User: The target is an Lcl C-terminal domain-containing protein from Marinomonas.

Target sequence: MNKFLIASMLTGVLAVQAQAACNTSTIAATTPNENFTIDEDNGVVLDHTTGLMWKRCVEGFTGADCRSGDAMQSTFVAAVEHIDALNEGEGFAGYNDWRLPNVKELRSIVEERCARPSLNEEVFPLKNTDAADDRTTINSMTLFTSTPTSYYDSTDTFIWTVSFGTGELDRSSLQEYNYIRFFRLVRDAH

Starting minibinder: NIFDGLTIEELEELIEETEAILKEVVREFNEKVDSDEEPSIKEIVKVVKTLNALKEVKRQLEEAAQ

Predicted starting complex, target first:
Amino acid sequence: MNKFLIASMLTGVLAVQAQAACNTSTIAATTPNENFTIDEDNGVVLDHTTGLMWKRCVEGFTGADCRSGDAMQSTFVAAVEHIDALNEGEGFAGYNDWRLPNVKELRSIVEERCARPSLNEEVFPLKNTDAADDRTTINSMTLFTSTPTSYYDSTDTFIWTVSFGTGELDRSSLQEYNYIRFFRLVRDAH
Amino acid sequence: NIFDGLTIEELEELIEETEAILKEVVREFNEKVDSDEEPSIKEIVKVVKTLNALKEVKRQLEEAAQ
């Protein structure tokens, strides 16, 4: 096979695979790369449109590309206690003011033209795994927010969550201590 | 656990009261959405921890009574 044909085929395959994850033909990106400054060495992302700084990896994932470790699933209380311990200890990237995002903040990083995940993975990488069950879970993670809610005519109380399978809102009961979710950290830049 | 020594009925009453407090704290949080700073979830976390402790003691008593 001609060397020129091999090089052309490899280039074409990579370009097609990158574009097949999202609907780029009819829907504009809602989290385009130019909105963000990525600091790979310190593991943070500055969002210029919101003034928020994100911890780049979902909590539990580590490394410059978030490909190491395992994502933490925890109760709401355990997630907040983990963040408190982080801030009281060494912190992260030189900061000690990390928190859960509120529901509006977390929705701001949903990539509306993508699914499974509804996330710009160039800015917010996810662990690439060969295990199909792990890949499905990672690509559809439901994350806690700090925004509580309740039904008008009920004593039930909840915390809003965002599913990154399609970007939809859902709720986790604050009265059920066994519900476990993923979470990501944010802070106000400056 | 500071709730040890209570009866199941006493625990159920405290759980109901704690759930009512939780709903009130959530309501207050949502009413203060546009304050100068975002309302803190610390009070919500404290009430949820109290609720979890009550439910755990009740669960243990129910298991012991089987």
């Amino acid at each position: 096979m001609n060397k020129f044909l091999i090089a052309s085929m490899l280039t074409g395959v990579l370009a097609v695979q990158a574009q097949a994850a999202c609907n780029t033909s009819t829907i504009a990106a809602t989290t385009p790369n130019e909105n963000f400054t990525i600091d790979e060495d310190n593991g943070v992302v500055l969002d210029h449109t919101t003034g928020l700084m994100w911890k780049r990896c979902v909590e539990g994932f580590t490394g410059a590309d978030c490909r190491s470790g395992d994502a933490m699933q925890s109760t709401f209380v355990a997630a907040v206690e983990h963040i408190d311990a982080l801030n009281e200890g060494e912190g992260f990237a030189g900061y000690n003011d990390w928190r859960l995002p509120n529901v509006k903040e977390l929705r701001s990083i949903v990539e509306e033209r993508c699914a499974r995940p509804s996330l710009n993975e160039e800015v917010f990488p996810l662990k690439n795994t060969d295990a199909a069950d792990d890949r499905t879970t990672i690509n559809s993670m439901t994350l806690f927010t700090s925004t509580p809610t309740s039904y008008y005519d009920s004593t039930d109380t909840f915390i809003w969550t965002v599913s990154f399978g399609t970007g939809e809102l859902d709720r986790s009961s604050l009265q059920e201590y066994n519900y476990i979710r993923f979470f990501r950290l944010v802070r106000d830049a400056h | 656990n500071i709730f040890d020594g209570l009866t199941i009925e006493e625990l159920e009453e405290l759980i109901e009261e704690t759930e009512a407090i939780l709903k009130e704290v959530v309501r207050e949080f949502n009413e203060k959405v546009d304050s100068d700073e975002e309302p803190s979830i610390k009070e919500i976390v404290k009430v949820v921890k109290t609720l979890n402790a009550l439910k755990e003691v009740k669960r243990q008593l129910e298991e012991a009574a089987q």

Where is the site?

Model: Two binder helices lie against a target helix bearing Phe76, Val77, Val80 and Glu81, and against loops around Pro148, Thr157 and Gln175. Below, positions up to 66 are the binder's, and higher ones the target's. All structures and binding outcomes here are computed, not measured.

User: Lys23 touches Thr157 and hydrogen-bonds to the Ser154 backbone, and Lys55 bonds to Gln175's backbone. Is binding diminished with Lys23 to Leu and Lys55 to Asn?

Model: No, predicted binding is undiminished. Both bonds go, but Leu23 rests against Thr155 and Thr157, which may compensate. The start remains the parent sequence, the running best on which each design is built.

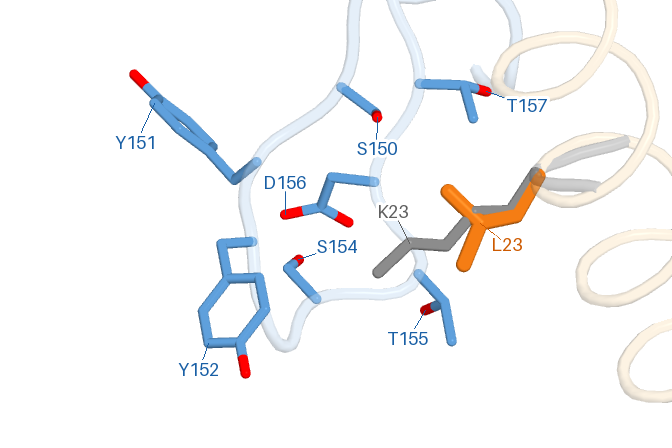
Lys23 to Leu near Ser154, Thr155 and Thr157, with the old side chain gray, the new orange and the target's residues blue. Each close-up shows one of several predicted models, with close polar atoms joined by dashes; only those that persist from model to model count as bonds in the text.

User: Leu51 touches Gln175, while Glu56 has no lasting contact. Which way does binding move with Leu51 to Tyr and Glu56 to Met?

Model: Neither way, in the prediction. Tyr51 reaches only the same partner, Met56 finds none, and Lys55 loses its backbone bond.

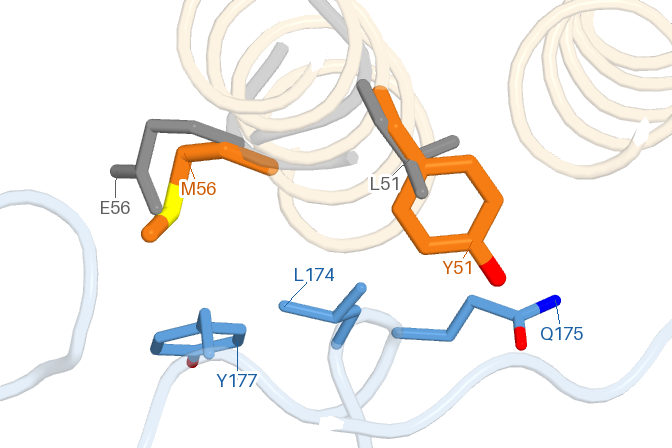
Leu51 to Tyr and Glu56 to Met, with Leu174, Gln175 and Tyr177.

User: Asn52 only grazes Val77. What happens with Asn52 to Trp and Leu51 to Ile?

Model: Predicted binding improves, and this becomes the parent sequence. Ile51 stays on Gln175, while Trp52 hydrogen-bonds to the Leu174 backbone and lies against Gln175, Glu176, Tyr177 and Asn178. Its broad ring and NH donor probably suit this loop, though the two replacements are not separated.

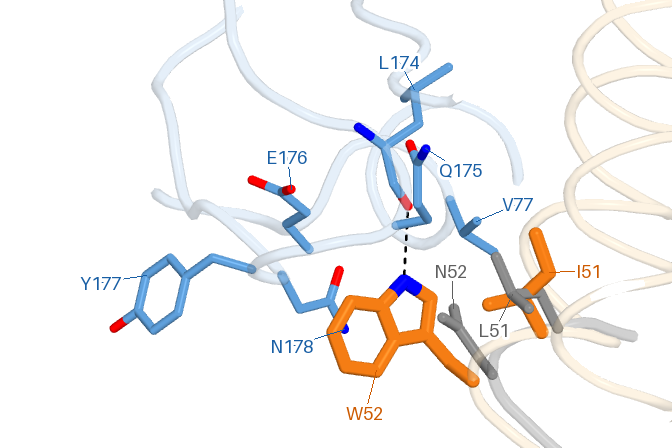
Asn52 to Trp and Leu51 to Ile beside the loop from Leu174 to Asn178.

User: Phe29 rests on Pro148, and Ile41 on Phe76, Val80 and Ser146. Would Phe29 to Tyr with Ile41 to Leu be a gain or a loss?

Model: A predicted gain, so both join the parent sequence. Those contacts persist, and Tyr29 adds a hydrogen bond to the Ser146 backbone, though a salt bridge from Lys42 to Asp84 disappears. The new hydroxyl, leucine's shape or both could be responsible.

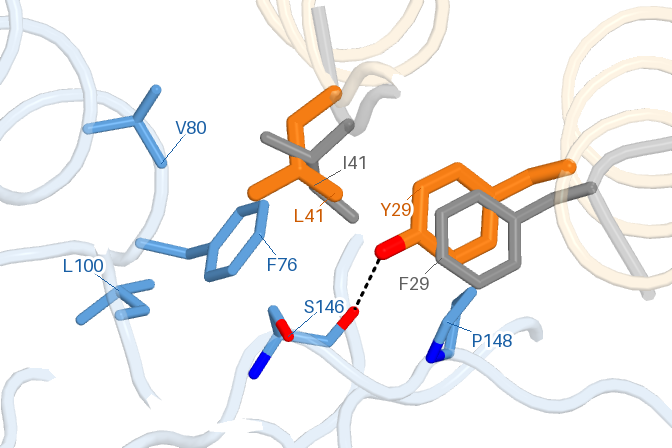
Ile41 to Leu and Phe29 to Tyr near Phe76, Val80, Ser146 and Pro148.

User: Glu19 lies against Gln175, and Glu38 has no steady partner. Is binding diminished with Glu19 to Ser and Glu38 to Asp?

Model: No, it is predicted to hold. Ser19 scarcely reaches the target, but shifts elsewhere, including a salt bridge from Lys55 to Glu176, may offset that.

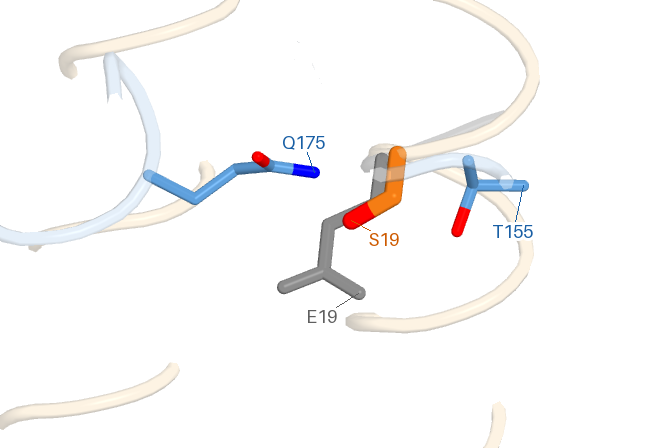
Glu19 to Ser near Thr155 and Gln175.

User: Asn30 brushes Pro148, and Lys55 bonds to Gln175. Which direction does binding take with Asn30 to Leu and Lys55 to Gln?

Model: Downward: modelled binding deteriorates. Leu30 settles on Pro148 and Gln55 keeps the bond, but Trp52 slips off Gln175 and Lys49 stops packing against Glu81, which may explain it.

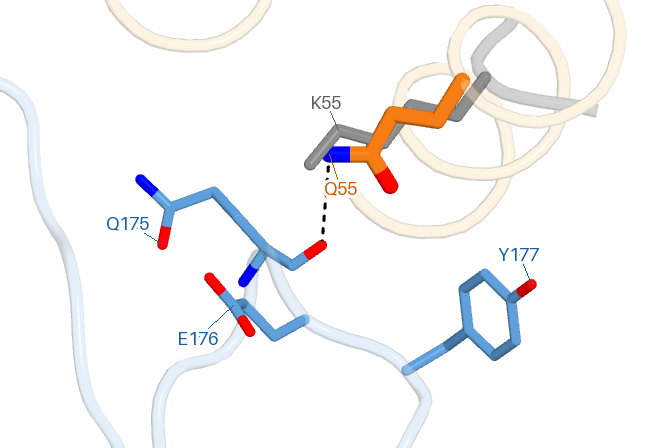
Lys55 to Gln near Gln175, Glu176 and Tyr177.

User: Glu16 makes no lasting contact. What happens if Glu16 to Tyr accompanies Lys55 to Gln?

Model: Predicted binding gets weaker. Tyr16 finds no partner, Gln55 keeps the bond, and Glu19 ends up near the like-charged Asp156. Suspicion falls on the shared Gln55, although asparagine was tolerated there in an earlier parent sequence.

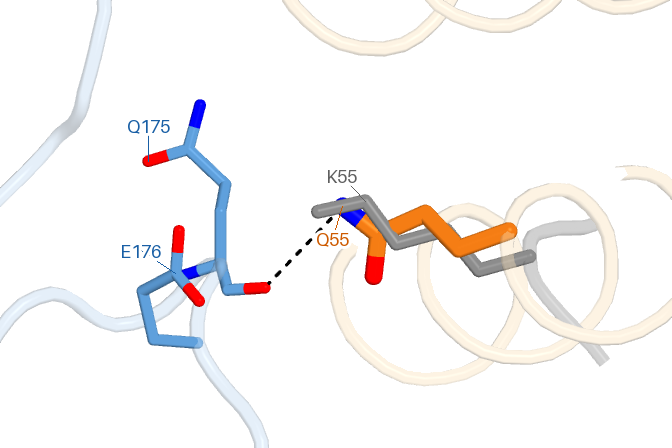
Lys55 to Gln near Gln175 and Glu176.

User: Val48 sits on Val77 and Leu174. Would Val48 to Ile with Glu19 to Ser be a gain or a loss?

Model: Neither, as modelled. Ile48 also reaches Phe76 and Ser19 bonds to Gln175, while Lys23 trades its backbone bonds to Tyr151 and Ser154 for one to Thr155. These changes may cancel.

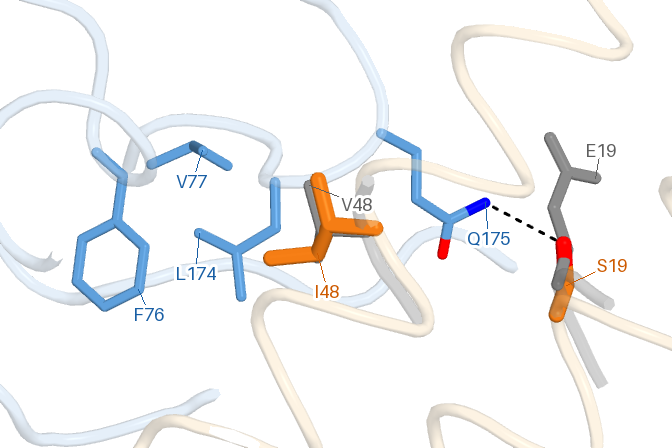
Val48 to Ile and Glu19 to Ser, with Phe76, Val77, Leu174 and Gln175.

User: Leu41 touches Phe76, Val80 and Ser146, and Trp52 spans Leu174 to Asn178. Is binding diminished with Leu41 to Met and Trp52 to Lys?

Model: Yes, predicted binding is diminished. Met41 keeps the same partners, but Lys52 touches only Gln175. A slender chain probably cannot cover the loop as the ring does.

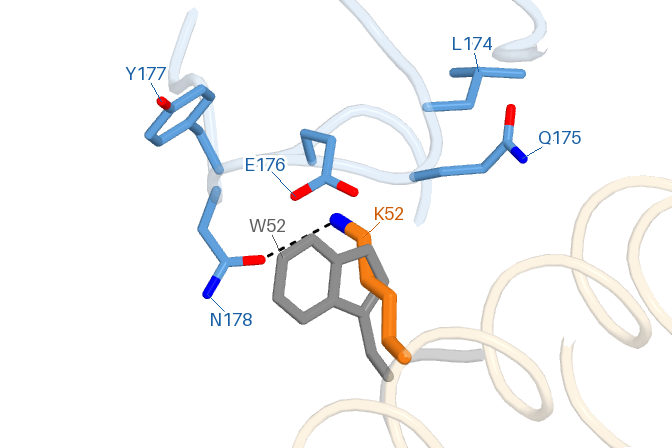
Trp52 to Lys beside the loop from Leu174 to Asn178.

User: Ile2 has no steady contact, and Asn30 skims Pro148. Which way does binding move with Ile2 to Pro and Asn30 to Leu?

Model: No real change is predicted. Pro2 stays unengaged, and Leu30 meets Pro148 to no evident benefit. This further implicates Gln55 in the earlier design containing Leu30.

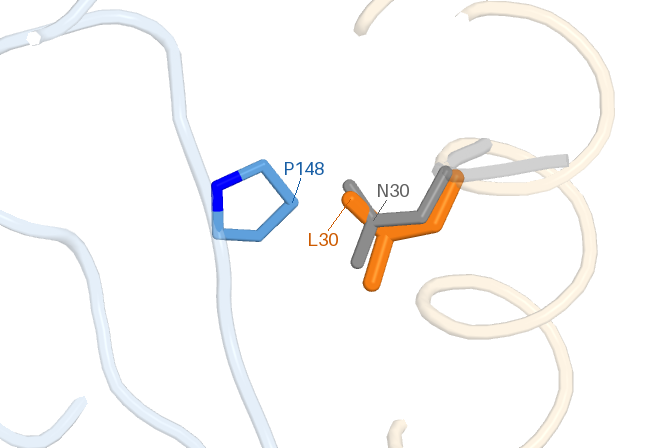
Asn30 to Leu beside Pro148.

User: Val26 nestles among Pro148, Thr149 and Thr157, and Lys55 bonds to Gln175. What happens with Val26 to Thr and Lys55 to Pro?

Model: Predicted binding gets far weaker, and the binder cannot be placed reliably, so its contacts are unknown. Proline may disrupt the second helix, and threonine puts a hydroxyl in a packed spot. Either could contribute.

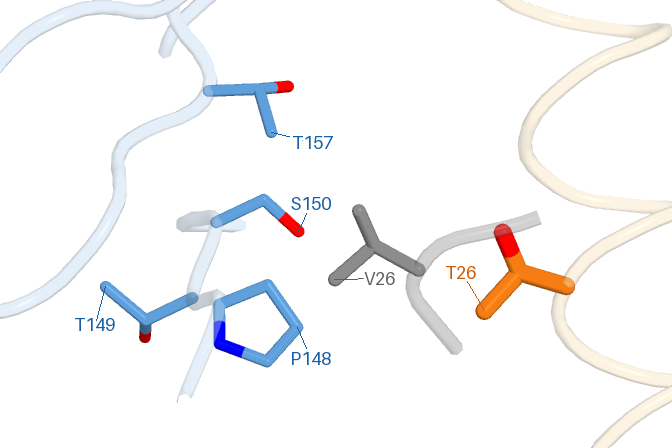
Val26 to Thr, laid onto the parent sequence's pose, near Pro148, Thr149 and Thr157.

User: Tyr29 bonds to Ser146 and touches Pro148, while Leu41 meets Phe76, Val80 and Ser146. Would Tyr29 to Ile with Leu41 to Tyr be a gain or a loss?

Model: A predicted loss. Ile29 keeps only Pro148, and Tyr41 takes over bonding to the Ser146 backbone. Ile44 shifts from Pro148 to Phe76, suggesting that the redistributed bulk disturbs the fit.

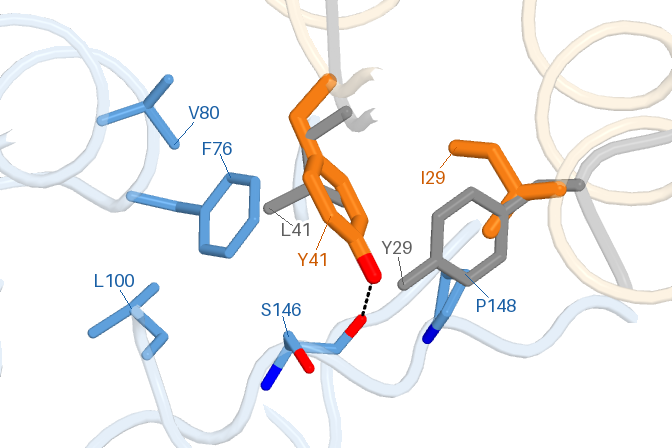
Leu41 to Tyr and Tyr29 to Ile near Phe76, Val80, Ser146 and Pro148.

User: Leu22 touches Thr157, and Val48 touches Val77 and Leu174. Is binding diminished with Leu22 to Gln and Val48 to Ile?

Model: Yes, by the prediction. Ile48 keeps those partners and Gln22 bonds to Thr157 and Gln175, but Lys23 loses its backbone bonds. The new bonds may not repay the cost of taking glutamine out of water.

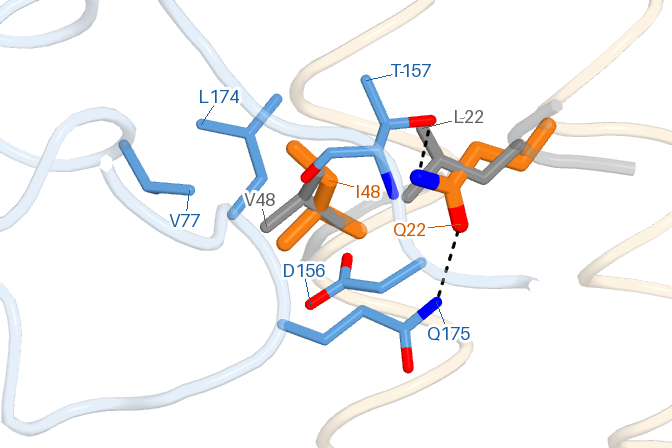
Leu22 to Gln and Val48 to Ile, with Val77, Thr157, Leu174 and Gln175.

User: Val48 and Trp52 both engage Leu174. Which direction does binding take with Val48 to Thr and Trp52 to Glu?

Model: Downward, as computed. Thr48 retains only Val77, and Glu52 only Tyr177. Reduced hydrophobic cover of the loop is a likely cause.

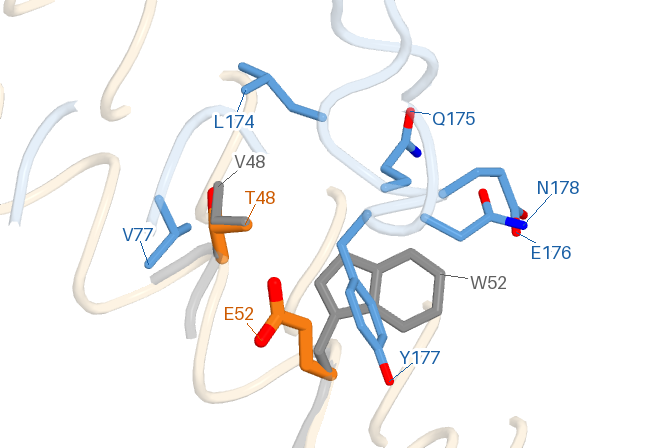
Trp52 to Glu and Val48 to Thr near Val77, Leu174 and Tyr177.

User: Trp52 and Lys55 both contact Gln175. What happens with Trp52 to Glu and Lys55 to Phe?

Model: Binding is expected to weaken. Both new residues touch Tyr177, but the backbone bonds to Leu174 and Gln175 vanish. A ring at 55 apparently cannot stand in for what is lost.

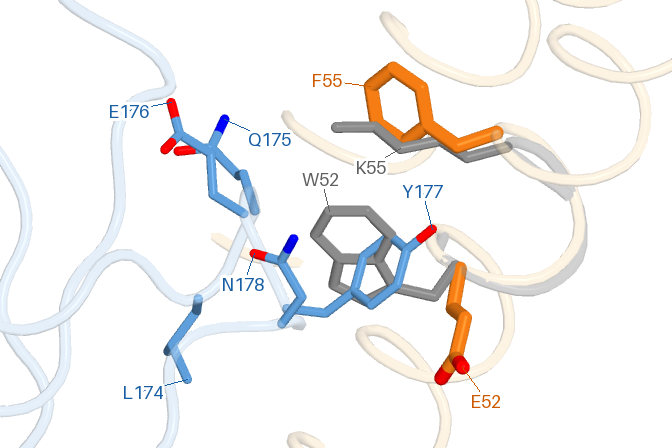
Trp52 to Glu and Lys55 to Phe near Leu174, Gln175 and Tyr177.

User: Leu41 lies on the Phe76 patch, and Lys55 bonds to Gln175. Would Leu41 to Met with Lys55 to Arg be a gain or a loss?

Model: A loss, as modelled. Both keep their partners, and Arg55 adds packing against Gln175, while Lys49 loses its packing against Glu81. The contacts do not clearly explain this result.

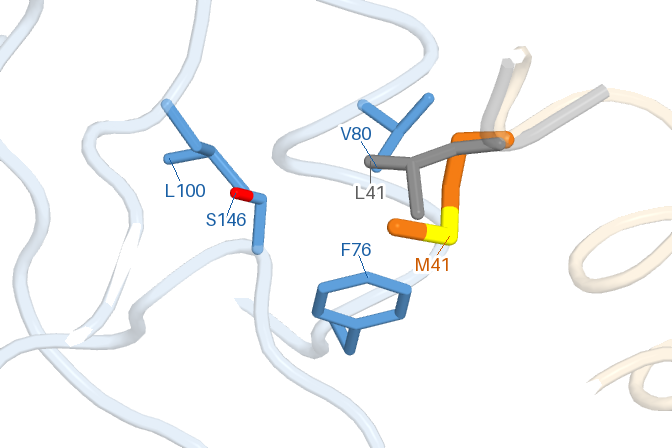
Leu41 to Met among Phe76, Val80, Leu100 and Ser146.

User: Tyr29 and Trp52 bond to the backbones of Ser146 and Leu174, respectively. Is binding diminished with Tyr29 to Phe and Trp52 to Asp?

Model: Yes, computed binding is diminished. Both bonds go, leaving Phe29 on Pro148 and Asp52 on Tyr177. The lost bonds and smaller contact surface probably both matter.

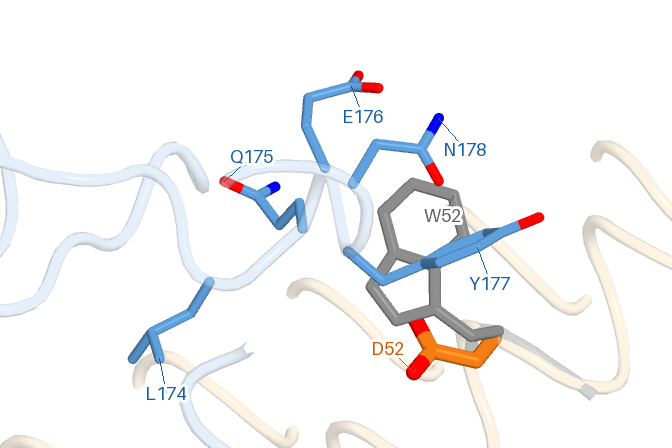
Trp52 to Asp beside the loop from Leu174 to Asn178.

User: Lys23 touches Ser150 and bonds to the Tyr151 and Ser154 backbones, while Asn30 grazes Pro148. Which way does binding move with Lys23 to Gln and Asn30 to Tyr?

Model: Downward, in the prediction. Gln23 bonds to the Ser154 and Thr155 backbones, and Tyr30 to that of Pro148. However, Val26 leaves Thr149 and Thr157, and Tyr29 loses its Ser146 bond, so the new bonds seem to come at their neighbours' expense.

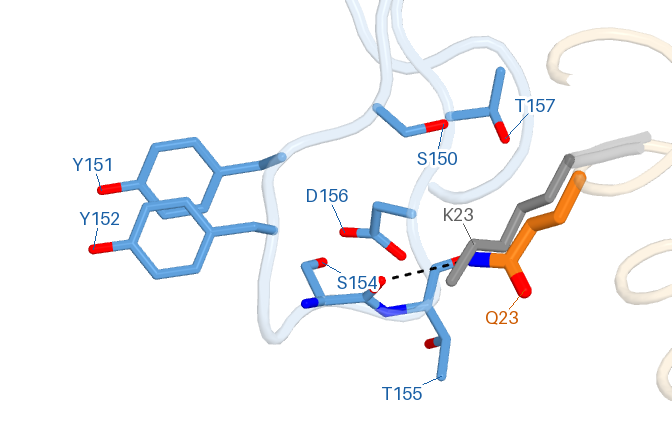
Lys23 to Gln near Ser150, Tyr151, Ser154 and Thr155.

User: Which design is best overall?

Model: The one carrying Phe29 to Tyr, Ile41 to Leu, Leu51 to Ile and Asn52 to Trp. It is predicted to bind far better than the start, with a confidently modelled interface.

Final sequence: NIFDGLTIEELEELIEETEAILKEVVREYNEKVDSDEEPSLKEIVKVVKTIWALKEVKRQLEEAAQ

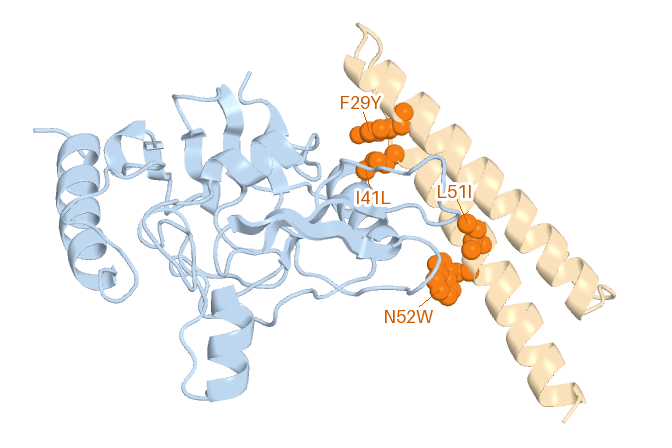
The final complex, with the target pale blue, the binder pale orange and the replaced side chains as orange spheres.

User: What does this target want from a binder?

Model: The predictions favor hydrophobic packing edged by hydrogen bonds to loop backbones. That means tryptophan at 52 across Leu174 to Asn178, with Ile51 beside it, and tyrosine at 29 reaching Ser146, with Leu41 on Phe76 and Val80. Each pair arrived together, so its credit is shared. Aliphatic residues at 22, 26, 44, 45 and 48 fill out the interface, Lys23 and Lys55 bond to backbone, and Lys49 pairs with Glu81.

Judging from paired replacements, the predictions disfavor charged residues at 52, polar ones at 22, 26 or 48, methionine or tyrosine at 41, and most replacements at 55, especially proline. Extra hydrogen bonds offer no predicted gain when existing contacts are displaced along the loops.